Changing a nanobody against a DUF1934 protein, round by round

The starting design was a nanobody modelled against a DUF1934 domain-containing protein from Youngiibacter. It sat with its CDR3 loop laid against the target's strands, held by nonpolar side chains and backbone hydrogen bonds. Every structure and every effect on binding described here was computed, not measured.

Target sequence: MGKATIYIINKKPDEEPIEVVYKGSYSEGKEHSVVEYDESDLTGMEGIRTRINIYPDHMEIVRTGNLNARLKFKEGYIDSILYKMQYGTIAMEVSTEKLDIRKVENGYDILVRYDLEVKGDYKDKNDMSIRIVKS

Starting nanobody: QVQLQESGGGLVQPGGSLRLSCAASGSLFFINTIGWYRQAPGKQREQVATITNDGRTNYADSVKGRFTISRDNAKNTVYLQMNSLKPEDTAVYYCNARMQLGGPFSIDSWGQGTQVTVSS

Folding the sequences together gives this model.
């Protein structure tokens, strides 16, 4: 397990981008890489650990602790997920329109265009970038 | 599933006051951070004030000391008291309910907006 810095920017239409930066760990396996970091009070997410599993053509974001969820991003894929929180559970769909995963010299550059939907109630569009920099 | 209805906008002279209300319906209102945002013609929407489920507040520098956000969980309503209004406060004011899902992930519900016009 090495050290990494994880930069995440997410943008919804007509809104300012949200940028967060994490210090975490990484490991590389034969078929995928793993990045892990703790969420913090600064993002309102104390007590949550996040793991990103990075494959050549898809990635998974797994959250555990005070919030539990597993999201799969794969181009053309619709993921039906449960976001389990201390005070309730939300059923959602995450649809990946575009996904570009690039392994670079010192980590990864990942671009994701996705829609997030709660059936009958909520839908938005998102452009997310994830840059992973090995230390 | 939070639906939001703003009210209380209108025309007011500089130095005057207005109180905006944001009535929410649906489940889980009490877990959302509620915020007021505003957008003037040709400008980007900007955050004005937010209040968390446990009552912590945040204000844009341009409104500190003049605006007060509060919430009444029994009525599922959030208020924005706007005092000492200036022509620069003229905008459509939107209520937002934000549920944090981790990192930059969130669910956002928006109201339709209410016009505030400050003119002499």
């Amino acid at each position: 397990m090495g050290k990494a810095t994880i930069y995440i920017i997410n943008k919804k239409p007509d809104e300012e981008p949200i940028e967060v930066v994490y210090k975490g760990s990484y490991s590389e396996g034969k078929e995928h890489s793993v990045v892990e970091y703790d969420e913090s009070d600064l993002t309102g997410m104390e007590g949550i650990r996040t793991r990103i599993n990075i494959y050549p053509d898809h990635m998974e974001i797994v959250r555990t602790g005070n919030l539990n969820a597993r999201l799969k991003f794969k181009e053309g894929y619709i993921d039906s997920i449960l976001y389990k929180m201390q005070y309730g559970t939300i059923a959602m769909e995450v649809s990946t329109e575009k996904l570009d995963i690039r392994k670079v010299e010192n980590g990864y550059d990942i671009l994701v265009r996705y829609d997030l939907e709660v059936k009958g109630d909520y839908k938005d569009k998102n452009d997310m970038s994830i840059r992973i920099v090995k230390s | 599933q939070v639906q939001l209805q703003e009210s209380g906008g209108g025309l007011v002279q500089p130095g005057g006051s207005l109180r905006l209300s944001c009535a929410a319906s649906g489940s889980l209102f009490f877990i959302n951070t509620i915020g007021w945002y505003r957008q003037a013609p040709g400008k980007q929407r900007e955050q004005v004030a937010t209040i968390t489920n446990d009552g912590r507040t945040n204000y844009a520098d341009s409104v500190k000391g003049r605006f007060t956000i509060s919430r009444d969980n029994a009525k599922n309503t959030v208020y924005l008291q706007m005092n000492s209004l200036k022509p620069e406060d003229t905008a459509v004011y939107y209520c937002n309910a934000r549920m944090q899902l981790g990192g930059p992930f969130s669910i956002d519900s928006w109201g339709q907006g209410t016009q505030v016009t400050v003119s002499s």

Numbering runs sequentially along each chain, with no antibody scheme. In CDR3, L101, P104 and F105 met largely hydrophobic target surfaces, while the backbones of G102 and G103 bonded to target R63 and E39. CDR1 touched target Y87 through I31.

Round 1 tried P104R+F105L, and computed binding went down. The proline had rested on target I8, N10 and I18, and the phenylalanine on target I61, L71, F73 and M128. The variant could not be placed reliably. Arginine may suit that mostly nonpolar patch poorly, but neither change was tested alone.

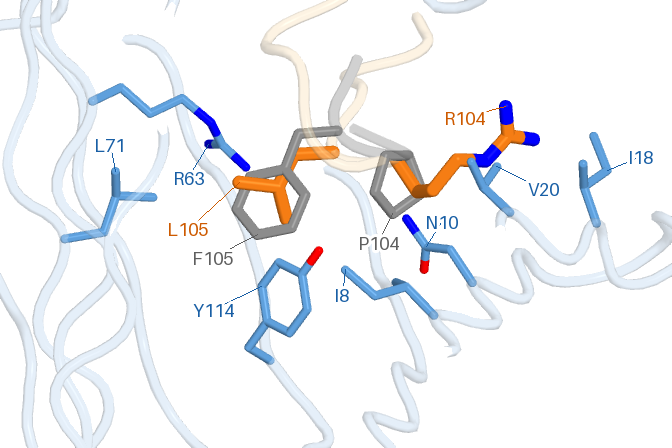
P104R+F105L near target I8, I18 and L71, with old side chains gray, new ones orange and target residues blue. The close-ups each come from a single predicted structure, whose polar contacts are dashed; some don't hold up in repeat predictions, and the text doesn't count them.

With S106W+I107M in round 2, predicted affinity stayed about level. W106 kept the backbone bond to target K12 and added contacts with target N10, E15 and I18, while M107 reached beyond target Y122 to L116 and V118. Binder P104 lost target I18, however, and the starting nanobody remained the working design.

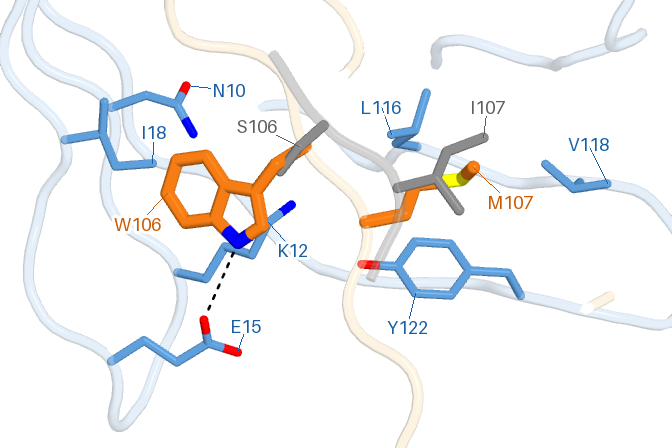
S106W+I107M beside target K12, E15, V118 and Y122.

Round 3 made L101I, and the modelled interaction got weaker. Leucine had lain against target Y83 and M92, its backbone bonded to Y83. Isoleucine left the pose uncertain, so perhaps branching next to the backbone fits badly here, despite the similar hydrophobicity.

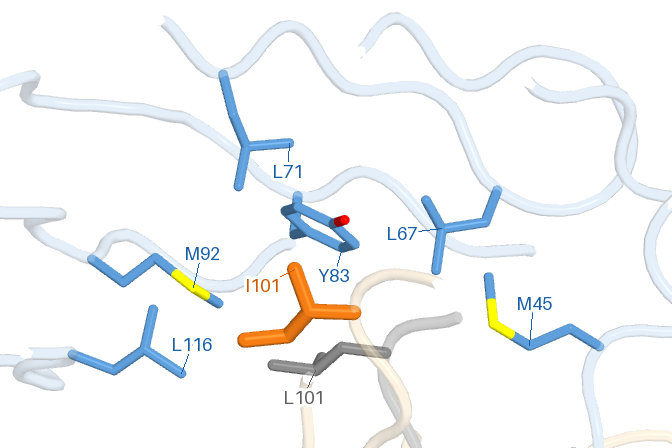
L101I among target Y83, M92 and L116.

Round 4 brought F29D+Q100D, and predicted affinity rose. CDR1 position 29 had no consistent partner before or after. Position 100 gave up a hydrogen bond to the backbone of target T43 and only grazed target M85. Elsewhere, binder V2 gained target Y122 and binder F30 gained target G88, while some CDR3 contacts disappeared. These contacts don't clearly explain the gain. Both changes entered the working design.

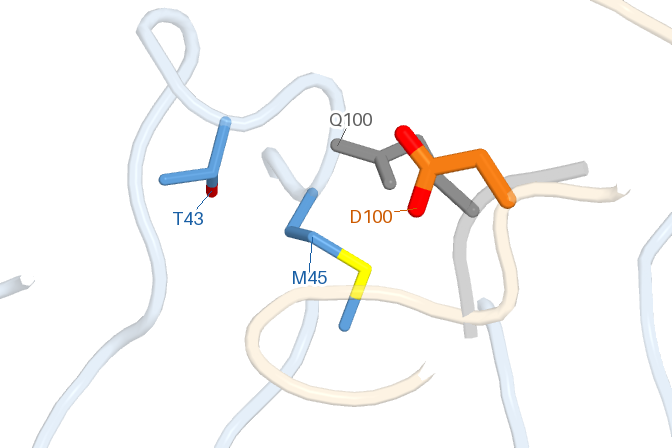
Q100D next to target T43 and M45.

F30H+F105M followed in round 5, and computed binding went up. In CDR1, H30 kept phenylalanine's contacts with target M85, G88 and I90 and added Y87. M105 touched less than the ring had, retaining target L71 and Y114, but binder G103 regained target E39 and P104 regained target I18. Flexible methionine may have let the loop settle, though the credit cannot be divided. The pair was carried forward.

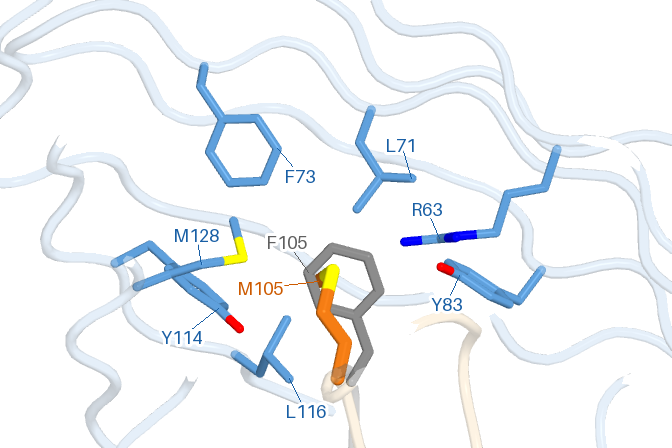
F105M among target L71, F73, Y114 and M128.

In round 6, G102Y+G103T made the modelled interaction much weaker. The glycines had bonded through their backbones to target R63 and E39, and their replacement left no dependable pose. Glycine allows tight turns and close approach, which this stretch probably needs.

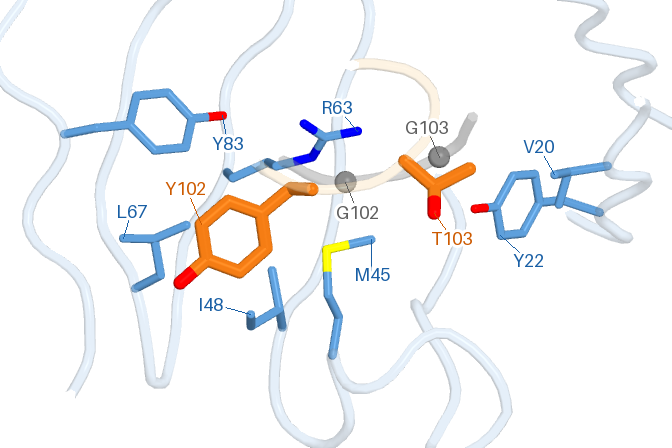
G102Y+G103T near target Y22, R63 and Y83.

Round 7 tested R98I, and predicted affinity fell sharply. The arginine, at the start of CDR3, had formed a salt bridge with target E15, whereas isoleucine found no lasting partner. Losing a positive charge beside that acidic target loop is the likely cost.

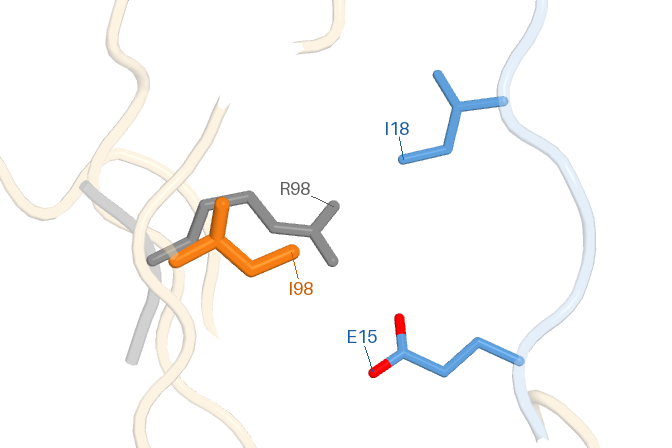
R98I beside target E15 and I18.

For D100G+I107V in round 8, computed binding went far down. Position 100 traded contact with target M45 for a backbone bond to target Y122, and the shorter V107 kept target Y122 but lost M92. The nanobody shifted, taking its H30 and M99 off target M85. Extra flexibility, reduced packing or both could be responsible.

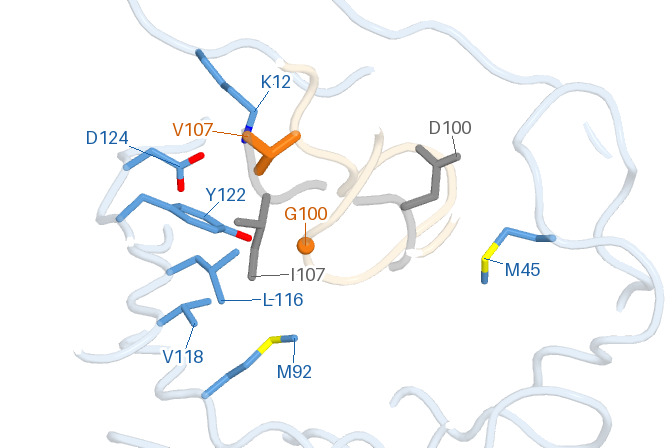
D100G+I107V with target M45, M92 and Y122.

Round 9 introduced G102H, and the modelled interaction weakened. Histidine hydrogen-bonded to target Y37 and leaned on target I61 and R63, but the loop's backbone bonds from 102 to target R63 and from 103 to target E39 vanished. The side-chain contacts apparently did not repay that loss.

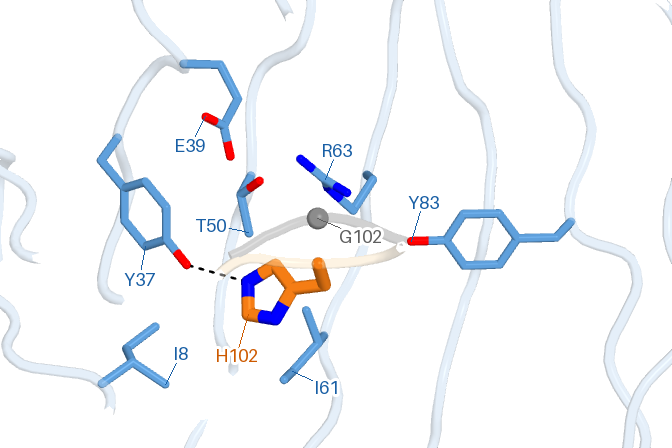
G102H among target Y37, E39, I61 and R63.

G102Y came alone in round 10, and predicted affinity fell steeply. The ring touched target I61, R63, A69, L71 and Y83, yet the same backbone bonds were lost, suggesting that its bulk displaced the loop. Tyrosine thus did heavy damage without the G103T of round 6.

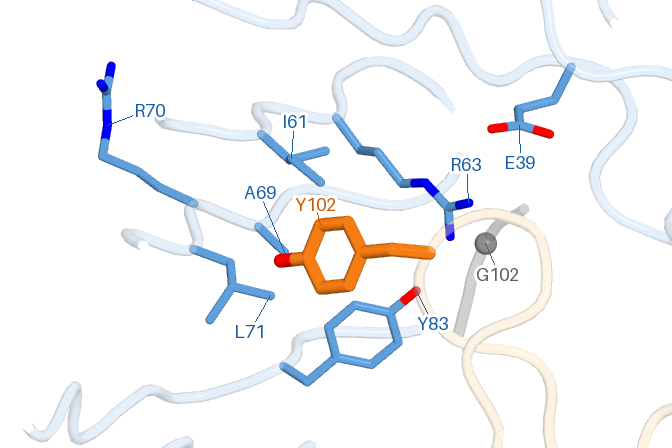
G102Y among target E39, R63, L71 and Y83.

Round 11 combined L101R+G103N, and computed binding dropped a long way. L101 had made backbone bonds to target R63 and Y83 and nestled against Y83 and M92, while G103 held target E39. No trustworthy pose emerged. A charge in a nonpolar site and a crowded turn are both plausible causes.

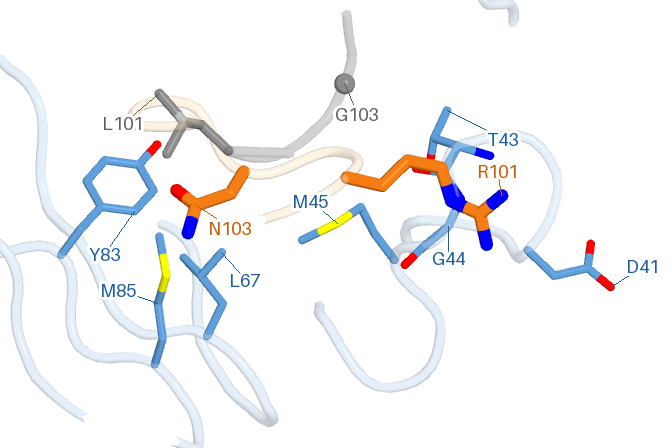
L101R+G103N laid onto the earlier design's pose, near target M45, Y83 and M85.

With G102L+I107F in round 12, the modelled interaction became far weaker. Glycine had bonded to target R63, and isoleucine had sat against target M92 and Y122. The variant's placement was unresolved. Earlier rounds make G102L suspect, leaving the effect of I107F unknown.

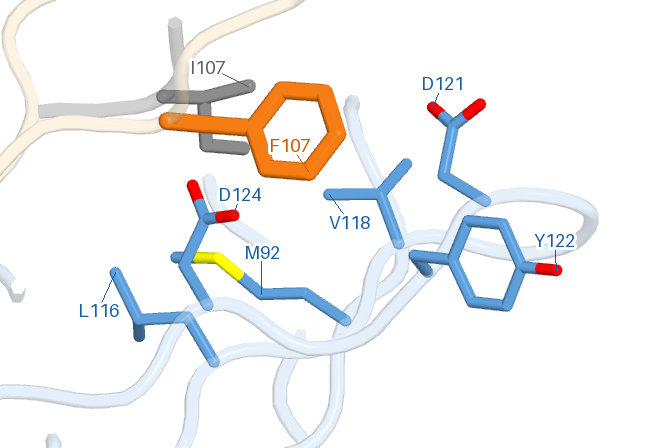
I107F near target M92, V118 and Y122.

Round 13 made S109Y, and predicted affinity rose. Serine, near the end of CDR3, had no regular contact. Tyrosine lay against target D121 and Y122 and hydrogen-bonded to D121. With its broad ring and polar tip, it seems to have extended the interface without disturbing the loop. It joined the working design.

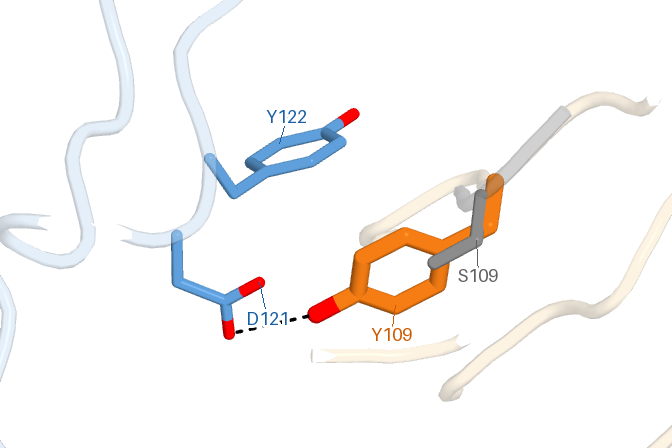
S109Y beside target D121 and Y122.

D108S was the change in round 14, and computed binding went down. Serine kept the contact with target K12 and the backbone bond to target Y122, but lost the salt bridge to K12. That attraction probably outweighed aspartate's repulsion from target E15. Binder D29 and R56 also lost their holds on target Y87 and D41.

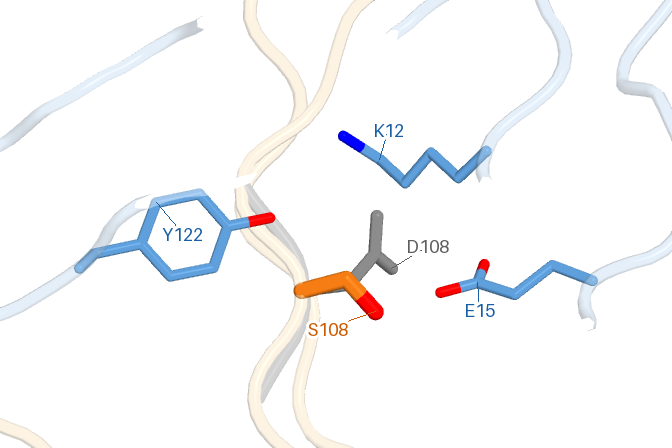
D108S with target K12, E15 and Y122.

In round 15, R56S+G102N left the modelled interaction much weaker. In CDR2, serine lost arginine's hydrogen bond to the backbone of target D41. N102 touched target R63 and bonded to target Y83, but the backbone bond to R63 was gone, and CDR1 contacts with target Y87 and G88 fell away. This fits the pattern at 102, although R56S may have contributed.

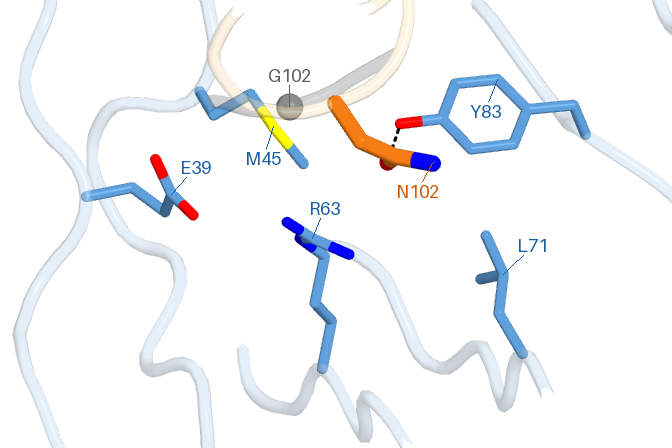
G102N among target E39, R63 and Y83.

Round 16 tried D100E, and predicted affinity was essentially unchanged. Both acidic side chains rested against target M45, so the extra length seemed tolerated. Binder G103 gained a backbone bond to target Y22 without evident benefit, and D100 stayed.

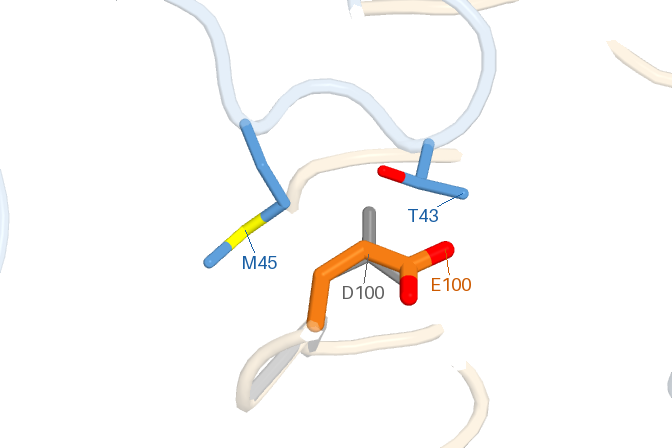
D100E next to target T43 and M45.

The best design overall came from round 13 and carried F29D+F30H+Q100D+F105M+S109Y. Its predicted affinity was far above the starting design's, and its interface was modelled with confidence.

Final nanobody: QVQLQESGGGLVQPGGSLRLSCAASGSLDHINTIGWYRQAPGKQREQVATITNDGRTNYADSVKGRFTISRDNAKNTVYLQMNSLKPEDTAVYYCNARMDLGGPMSIDYWGQGTQVTVSS

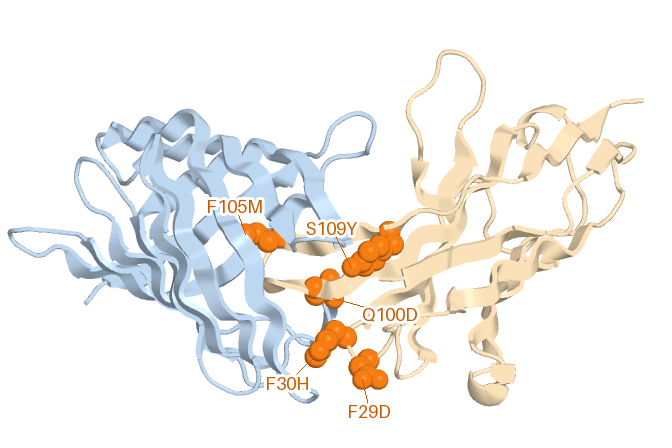
The whole final complex, target pale blue and binder pale orange, with side chains that differ from the start as orange spheres.

For this target, the predictions favor a CDR3 whose backbone can reach target R63 and E39, with glycine at 102 and 103, although 103 was never changed alone. Around that turn they favor nonpolar side chains: leucine at 101 against target Y83 and M92, proline at 104, methionine at 105 and isoleucine at 107. At the edges they favor an acidic D108 by target K12, an aromatic Y109 over target D121 and Y122, and a basic R98, even though its salt bridge was not seen in the final model. Binder D29 with D100, and H30 with M105, are supported only as pairs. The things to avoid are isoleucine at 101, removing the charge at 98 or 108, and above all a larger residue at 102, where predicted affinity fell even when new side-chain contacts formed.